User: The target is the type II CRISPR-associated endonuclease Cas1 from Lactobacillales.

Target sequence: LQLDNQISWAEEVKCDVWTTIIAQKILNQSCYLGECSYFEKSQSIMDLYHDLEPFDPSNREGHSARIYFNTLFGNDFSREQDNDINAGLDYGYTLLLSMFAREVVVSGCMTQFGLKHANQFNQFNFASDIMEPFRPIVDRIVYENRNNSFIKIKRELFSMFSDTYLYNNKEMYLTNIVSDYTKKVIKALNNDGKGVPEFRV

Starting minibinder: MSLKEMVEKLLLQALDIMPEFFKKNADTEDEVKVEVYVEVDDDDDDGSDKVIVKLKLRSGDGDGDDDNEIEVKIEIERN

Structure prediction before any mutation:
């Protein structure tokens, strides 16, 4: 069963897969800033991407996220603040997480096991790890609607279910991308870390 | 059906409710918080197994004053 395989994955294989997934997140953050014409900040994140080490001991992920969110939402912005932007981000990430959690359960993997950032009270640790490269989809919608009401932001986030995104050189609905990506991550974990899929924004 | 398969089926049912809850919430000022909880009560003195899947969806402003909380409880008892 997939649960037995999930428990038995070698720490080195989990490290390789997790680091590959986090590298995709950082790269996608850099790419989105470049799309928004924040070229210097985009390059700063790209430099962090190139310095990424296995399991990220220097926390390049955290540094990249700080530059990224401060660039998009202002120098005083933080993810801990109680405001409509953070509420919108959390709303969108929860929608995205539900897609990944469903695919993890379908594959027979328990959602409470993660690749690196295991939190003993986080029921969706594994799904949360896998979804990282996809977070910028949510970020874009919230950013593009940052001056709109929270209700408007929530309504726009549902476009994730109806829009298509580029994956493997094809336009696909997000739910189908999530299904294929999740299956291939699990397959890579069962194959010594080889064949981790790629998602680019 | 094995315990693992039962938990997976119940969790999928709970996850299937989420899109409709979010759609209803989208027309409000409220945030959504999601907790998914699976409880397994193994065979004990009475010789029955019980699996409970709880999906707790809370809608509110995040300060703990939540009037729009939905708890969905799915209970399966095997004898």
């Amino acid at each position: 069963l997939q649960l037995d395989n999930q428990i038995s994955w070698a720490e080195e294989v989990k490290c390789d897969v997790w680091t590959t997934i986090i590298a995709q997140k950082i790269l996608n953050q850099s790419c989105y800033l470049g799309e928004c014409s924040y070229f210097e900040k985009s390059q700063s994140i790209m430099d962090l991407y190139h310095d990424l080490e296995p399991f990220d001991p220097s926390n390049r992920e955290g540094h990249s996220a700080r530059i990224y969110f401060n660039t998009l939402f202002g120098n005083d912005f933080s993810r801990e603040q109680d405001n409509d932007i953070n509420a919108g981000l959390d709303y969108g990430y929860t929608l995205l997480l539900s897609m990944f959690a469903r695919e993890v359960v379908v594959s027979g993997c328990m959602t409470q096991f993660g690749l690196k950032h295991a939190n003993q009270f986080n029921q969706f640790n594994f799904a949360s790890d896998i979804m990282e490269p996809f977070r910028p989809i949510v970020d874009r919608i919230v950013y593009e609607n940052r001056n709109n009401s929270f209700i408007k932001i929530k309504r726009e986030l549902f476009s994730m279910f109806s829009d298509t995104y580029l994956y493997n050189n094809k336009e696909m609905y997000l739910t189908n991308i999530v299904s294929d990506y999740t299956k291939k991550v699990i397959k890579a974990l069962n194959n010594d870390g080889k064949g981790v899929p790629e998602f680019r924004v | 059906m094995s315990l693992k398969e039962m938990v997976e089926k119940l969790l999928l049912q709970a996850l299937d409710i989420m899109p409709e809850f979010f759609k209803k919430n989208a027309d409000t000022e409220d945030e959504v918080k999601v907790e998914v909880y699976v409880e397994v009560d193994d065979d004990d003195d009475d010789g029955s197994d019980k699996v409970i899947v709880k999906l707790k969806l809370r809608s509110g402003d995040g300060d703990g004053d939540d009037d729009n909380e939905i708890e969905v409880k799915i209970e399966i008892e095997r004898n």

Reply: All structures and binding effects here are computed predictions, not measurements.

User: Is the predicted effect of the binder replacements Asn25→Asp/Thr28→Ser on affinity positive, negative, or null?

Reply: Negative. Neither this candidate nor the start docks convincingly, so contacts cannot explain the decline. The start remains the parent sequence.

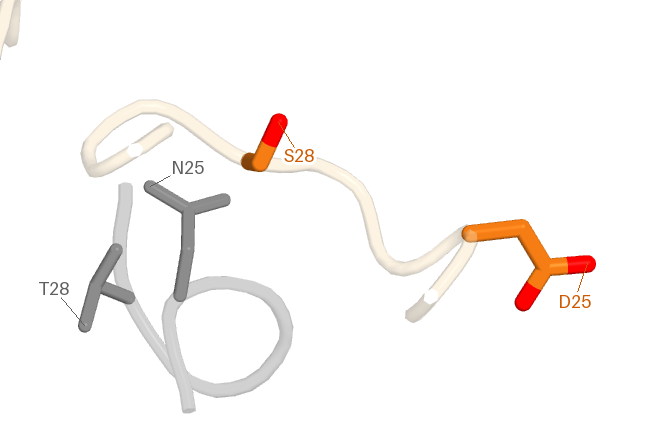
Asn25→Asp/Thr28→Ser, with the old binder overlaid on the new pose, shows old side chains gray and new ones orange; target residues, blue in close-ups, are too distant to draw. Each close-up shows one of several predicted models, with close polar atoms joined by dashes; some don't hold up in repeat predictions, and the text doesn't count them.

User: With Asp30→Gln/Val36→Met, would predicted binding suffer?

Reply: No, it would improve, and a credible pose appears. Loop residue Gln30 hydrogen-bonds through its backbone to target Lys154, while Met36, on the first strand, rests against target Phe124. Methionine's flexible, nonpolar chain may suit that ring, though either replacement could be responsible. Both enter the parent sequence.

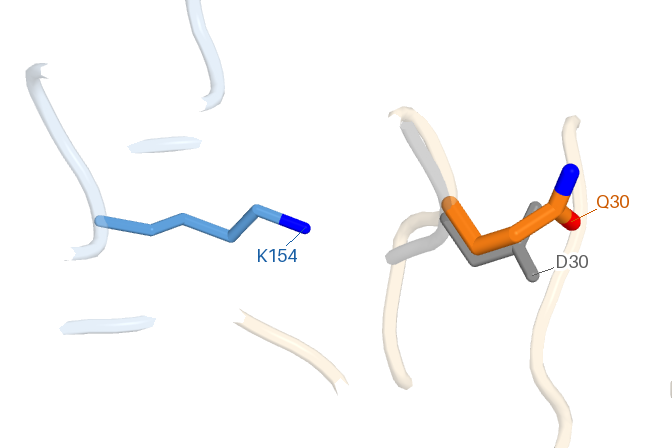
Asp30→Gln beside target Lys154.

User: True or false: Glu29→Asp/Met36→Ala weakens predicted binding.

Reply: True, and the pose becomes uncertain. Glu29 in the loop lies against target Ile151, and Met36 against target Phe124. Both replacements shorten the side chain, alanine drastically, which may remove needed packing.

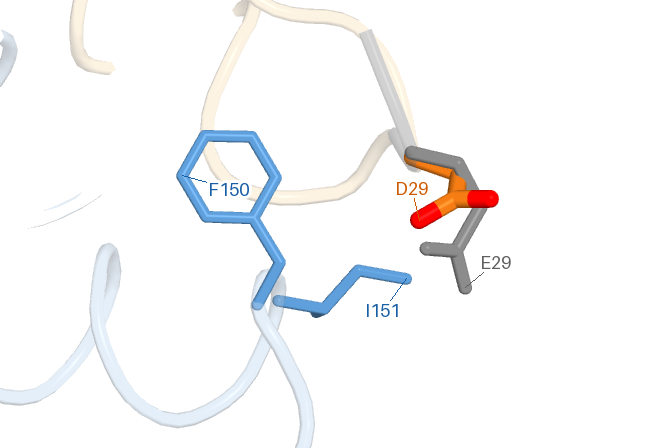
Glu29→Asp near target Phe150 and Ile151.

User: What is the predicted effect of Phe22→Leu/Ala26→Leu?

Reply: Negative, with no reliable pose. In the parent sequence's helix, Phe22 packs against target Tyr91, Thr94 and Leu95, while Ala26 grazes the surface around target Lys154 and Phe158. Leucine might crowd position 26, but this pair cannot establish that.

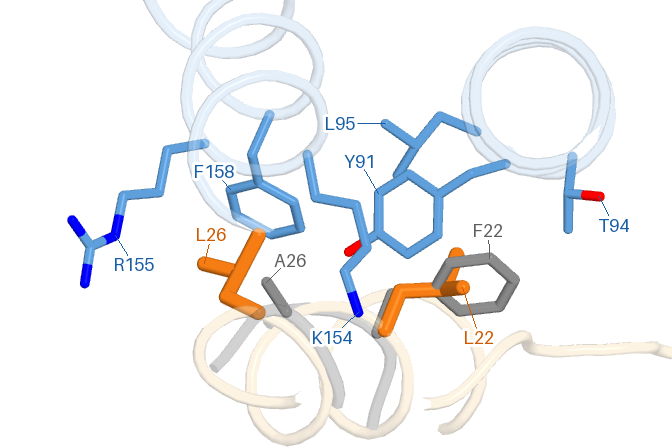
Phe22→Leu/Ala26→Leu among target Tyr91, Thr94, Leu95, Lys154 and Phe158.

User: Would Lys4→Gln/Glu8→Gln hurt modelled binding?

Reply: No, it would strengthen it. Early in the helix, Gln4 turns lysine's glancing contacts into packing on target Leu3 and a hydrogen bond to target Gly108's backbone. Gln8 keeps glutamate's packing on target Val105 and adds hydrogen bonds to the backbone there and at Val106, plausibly because an amide can donate where a carboxylate cannot. Although binder Leu15 loses its backbone bond to target Arg102, both replacements carry forward.

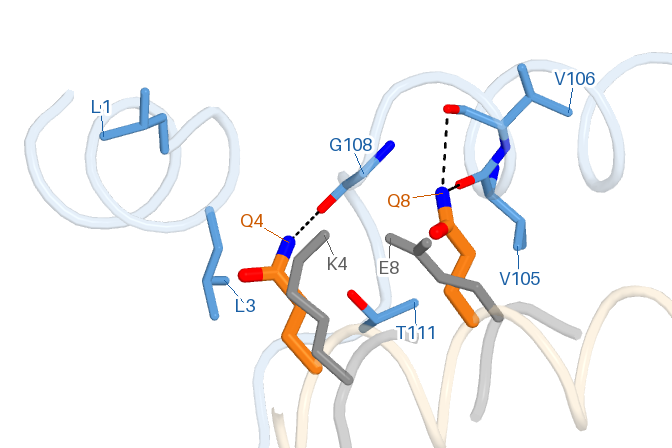
Lys4→Gln/Glu8→Gln near target Leu3, Val105, Val106 and Gly108.

User: True or false: Val7→Ser/Phe22→Leu lowers predicted affinity.

Reply: True. Helix position 7 has no lasting target contact either way. Leu22 keeps target Tyr91 and Leu95 but misses Thr94. Binder Ala26 gains packing on target Lys154, yet Gln8 loses its hydrogen bonds and Leu15 leaves target Arg102. Serine, a poor helix former, may unsettle this stretch.

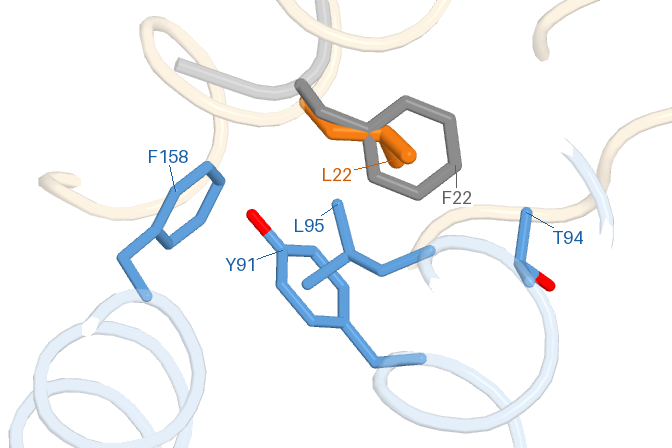
Phe22→Leu beside target Tyr91, Thr94, Leu95 and Phe158.

User: Is Phe22→Leu/Gly62→Ile predicted to be positive, negative, or null?

Reply: Essentially null, so the parent sequence stands. Leu22 reproduces phenylalanine's contacts, suggesting that the ring is dispensable. Loop position 62 stays clear of the target. Binder Met18 gains target Thr94, while Leu15 loses target Arg102.

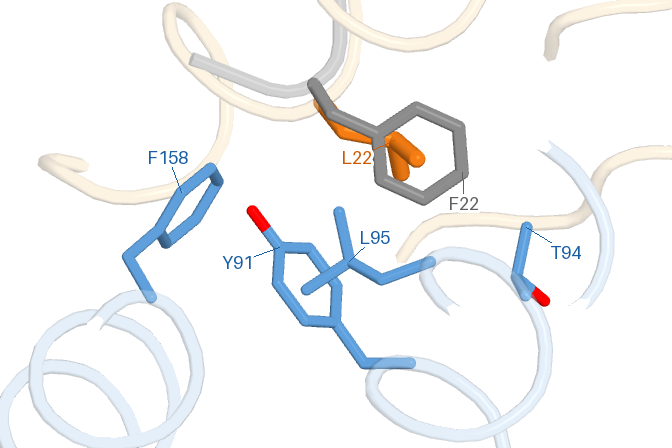
Phe22→Leu with target Tyr91, Thr94, Leu95 and Phe158.

User: Would predicted binding suffer with Gln4→Ala/Met18→Gln?

Reply: Yes, severely, and no dependable pose remains. Alanine cannot make Gln4's side-chain hydrogen bond to target Gly108. Glutamine puts a polar group mid-helix, where Met18 packs against target Ser98. Either change could contribute.

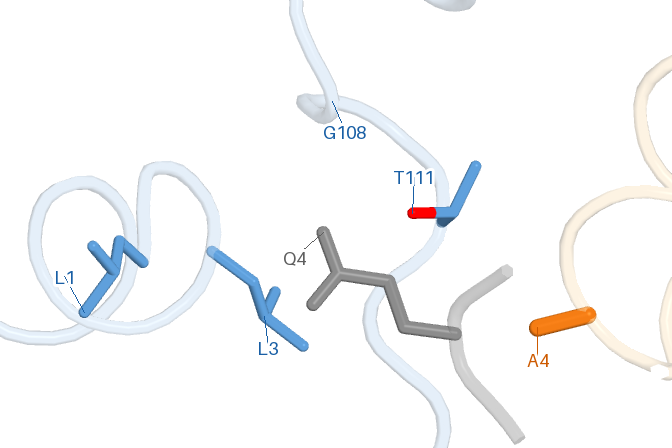
Gln4→Ala, overlaid on the earlier pose, near target Leu1, Leu3, Gly108 and Thr111.

User: True or false: Pro19→Glu/Phe22→Leu/Lys23→Ile makes a weaker predicted binder.

Reply: False, it makes a stronger one. Pro19 has no steady partner, whereas Glu19 forms a salt bridge with target Arg102; removing proline may also regularize the helix. Ile23 packs against target Phe158, which lysine only brushes. Leu22 preserves the existing contacts, though binder Leu12 loses target Arg102. All three join the parent sequence.

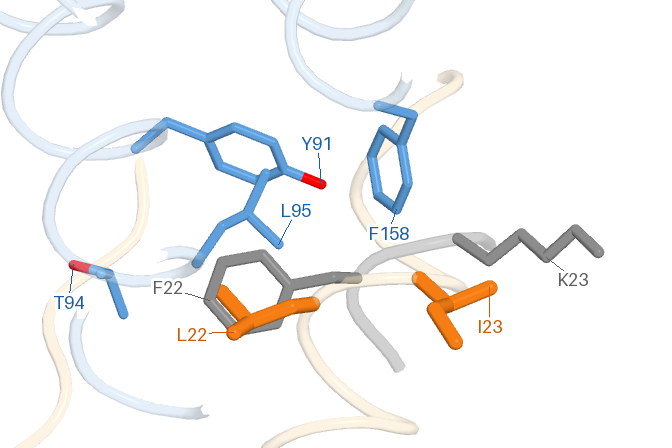
Phe22→Leu/Lys23→Ile beside target Tyr91, Thr94, Leu95 and Phe158.

User: How does Leu15→Gln/Ala26→Leu/Val32→Leu affect computed affinity?

Reply: Very negatively, leaving no trustworthy pose. Leu15 normally packs against target Ala101 and Arg102, Ala26 against Phe158, and the strand's Val32 against Tyr91. Added polarity at the first site or bulk at the others could spoil the fit.

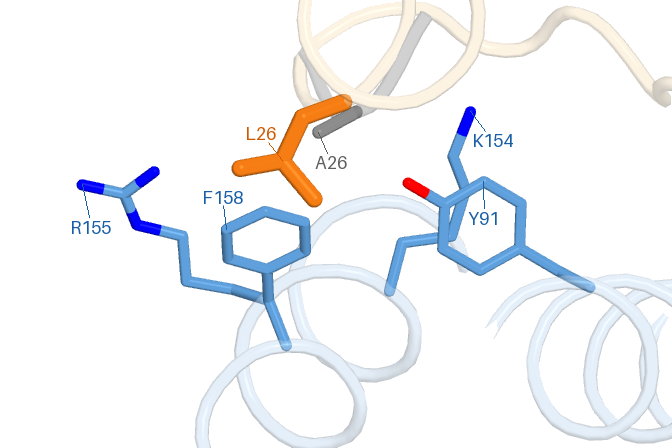
Ala26→Leu among target Tyr91, Lys154, Arg155 and Phe158.

User: Would Gln8→Glu/Tyr37→Asp cost any predicted binding?

Reply: No, it would hold about steady. Glu8 still packs against target Val105 but lacks the hydrogen bonds. On the strand, Asp37 gives up tyrosine's packing on target Gln123 and merely skims Gln120. Those lost interactions appear nonessential, though the parent sequence is kept.

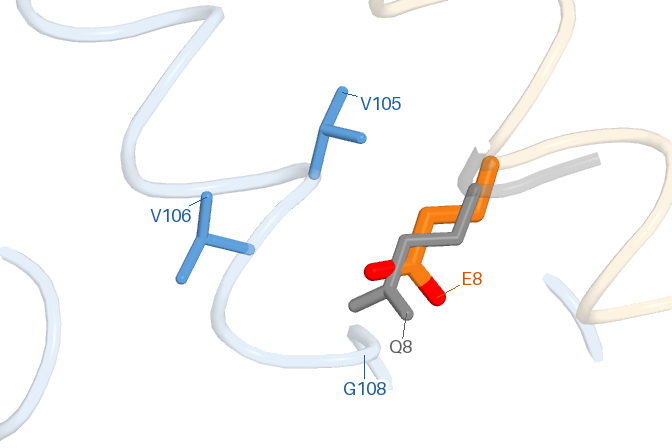
Gln8→Glu near target Val105, Val106 and Gly108.

User: True or false: Met18→Phe/Glu29→Leu weakens modelled binding.

Reply: True, greatly, and docking becomes unreliable. Met18 fits against target Ser98 and Phe124, where a rigid ring may be too bulky. Leu29 also removes a charge from the loop beside target Ile151, so the cause is unresolved.

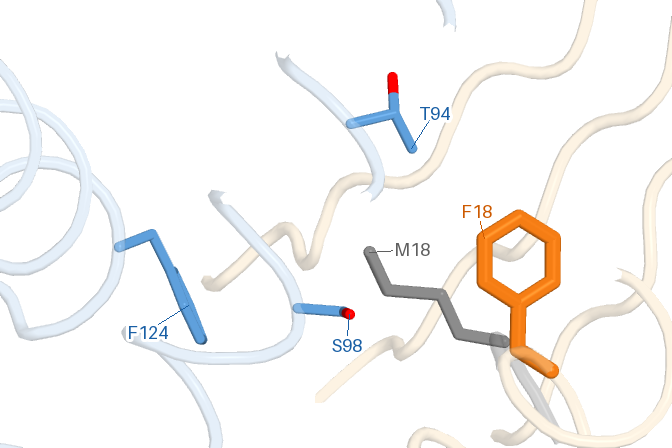
Met18→Phe near target Thr94, Ser98 and Phe124.

User: Is the expected effect of Glu29→Asp/Ile74→Phe positive, negative, or null?

Reply: Positive, and both are retained. Asp29 packs against target Ile151 as glutamate does, and position 74, on the third strand, makes no steady target contact before or after. Contacts leave the gain unexplained, but aspartate's acceptance here points toward Met36→Ala as the earlier problem.

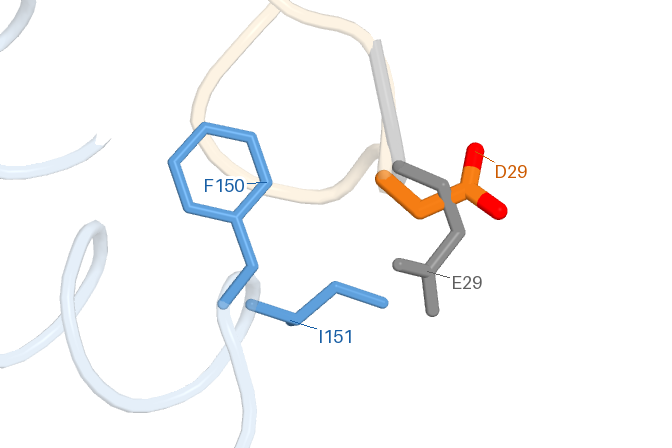
Glu29→Asp beside target Phe150 and Ile151.

User: Would Met36→Thr/Tyr37→Val impair predicted binding?

Reply: Yes. Thr36 still touches target Phe124, but Val37 loses tyrosine's contact with target Gln123. Binder Met18 also leaves Phe124, and Thr28 loses a hydrogen bond to target Lys154. Since Tyr37 seems expendable, the shorter, more polar residue at 36 is the likelier cause.

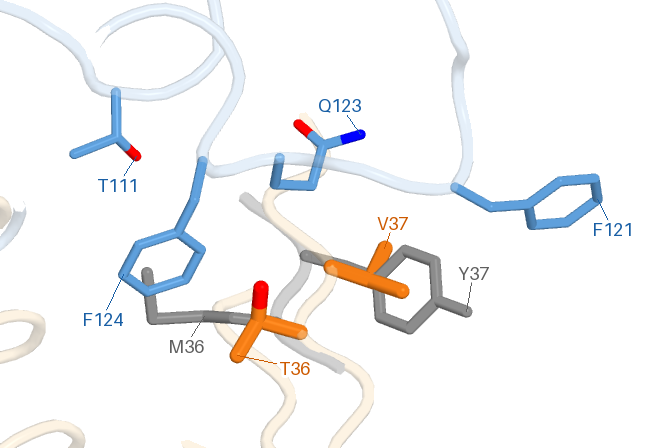
Met36→Thr/Tyr37→Val near target Thr111, Phe121, Gln123 and Phe124.

User: True or false: Gln4→Lys/Tyr37→Glu reduces predicted affinity.

Reply: False; it barely shifts, and the parent sequence stays. Lys4 only grazes the target's N-terminus, where glutamine packs against Leu1 and Leu3, and Glu37 loses target Gln123. Binder Leu11 picks up Gln123, perhaps compensating, while Asp29 leaves target Ile151.

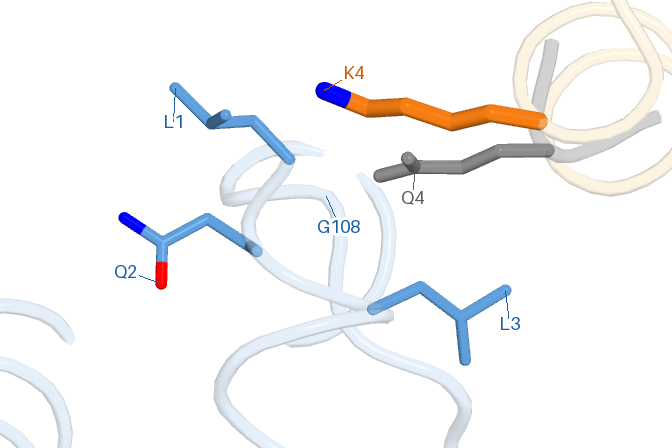
Gln4→Lys near target Leu1, Gln2, Leu3 and Gly108.

User: What effect is predicted for Leu15→Tyr/Asp29→Ala?

Reply: A strongly negative one, without a convincing pose. Leu15 nestles against target Ala101, Arg102 and Val105, a site that may reject tyrosine's size and hydroxyl. Ala29 also removes the acidic side chain beside target Ile151, so neither replacement can be singled out.

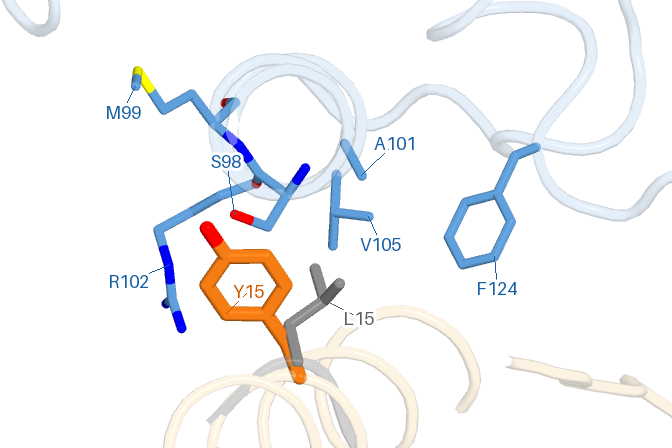
Leu15→Tyr, overlaid on the earlier pose, near target Ala101, Arg102 and Val105.

User: Would modelled binding suffer with Gln4→Thr/Ala26→Thr/Val32→Leu?

Reply: Yes, substantially. Thr4 loses target Leu1 and Leu3, while Leu32 keeps target Tyr91. Thr26 trades target Phe158 for a hydrogen bond to Tyr91 and packing on Lys154 and Arg155. Binder Tyr37 leaves target Gln123, and binder Asp63 approaches the like-charged target Asp82. Repulsion or crowding may outweigh the new bond.

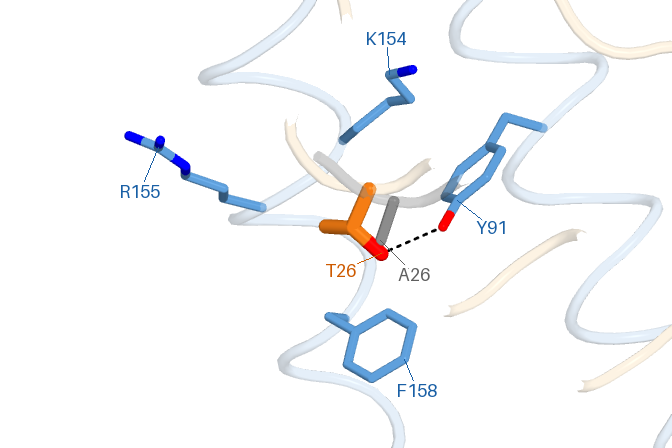
Ala26→Thr among target Tyr91, Lys154, Arg155 and Phe158.

User: True or false: Glu31→Ala/Gly62→Ile weakens predicted binding.

Reply: False, it strengthens it, and both are adopted. On the first strand, Glu31 packs against target Ala87 and Phe150 but sits near the negative Asp82. Alanine removes that repulsion and only brushes the surface. Ile62 now covers target Asp82, Asn83, Asp84, Ala87 and Phe150. Because Ile62 finds no partner in the earlier candidate that retains Glu31, alanine may be making room for it. Binder Leu11 gains target Gln123 as Tyr37 loses it, and Asn25 gains target Tyr91.

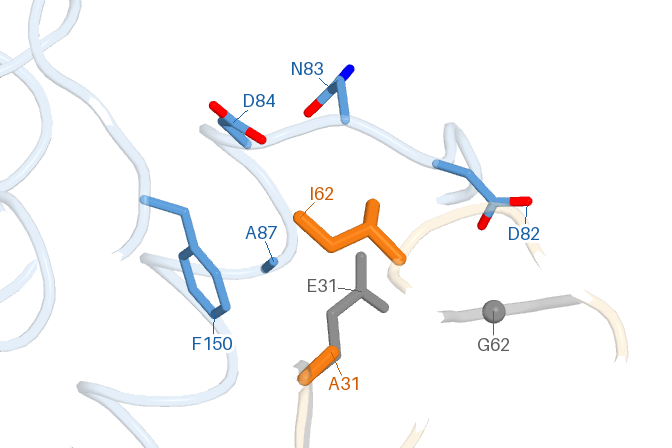
Glu31→Ala/Gly62→Ile, with the old binder overlaid on the new pose, near target Asp82, Asn83, Asp84, Ala87 and Phe150.

User: Which candidate is best overall?

Reply: That last one, with a confidently modelled interface and far better predicted binding than the start: MSLQEMVQKLLLQALDIMEEFLIKNADTDQAVKVEMYVEVDDDDDDGSDKVIVKLKLRSGDIDGDDDNEIEVKFEIERN

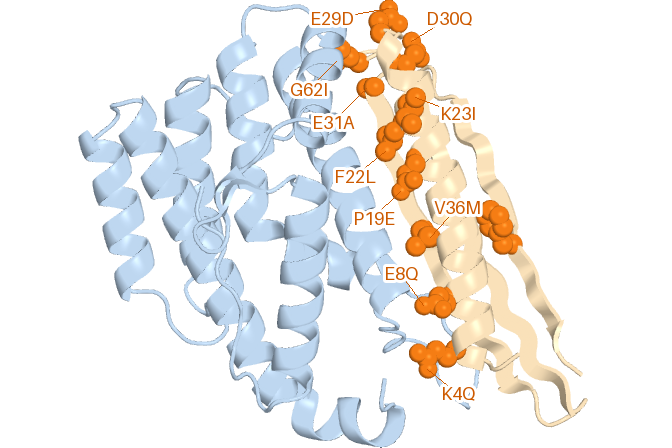
The final complex shows the target in pale blue, the binder in pale orange, and side chains differing from the start as orange spheres.

User: What does this target want from a binder?

Reply: The predictions favor a helix with a nonpolar face: Leu11, Leu12 and Leu15 along target Ala101, Arg102 and Val105, flexible Met18 against Ser98 and Phe124, and leucine or phenylalanine at 22 against Tyr91, Thr94 and Leu95. Binder Asp16 and Glu19 supply negative charge for target Arg102, while Asn25, Thr28 and Gln30 hydrogen-bond to target Lys154.

Beyond the helix, they favor Val32 on target Tyr91, Val34 and Met36 on Phe124, an acidic residue at 29 beside Ile151, and small Ala31 paired with nonpolar Ile62 near Ala87 and Phe150. Binder positions 4, 8 and 37 tolerate some charged residues.

They disfavor polar or aromatic replacements at 15 and 18, enlarging Ala26, shortening Met36, and acidic side chains near target Asp82. These preferences are inferences, since every candidate combines several replacements.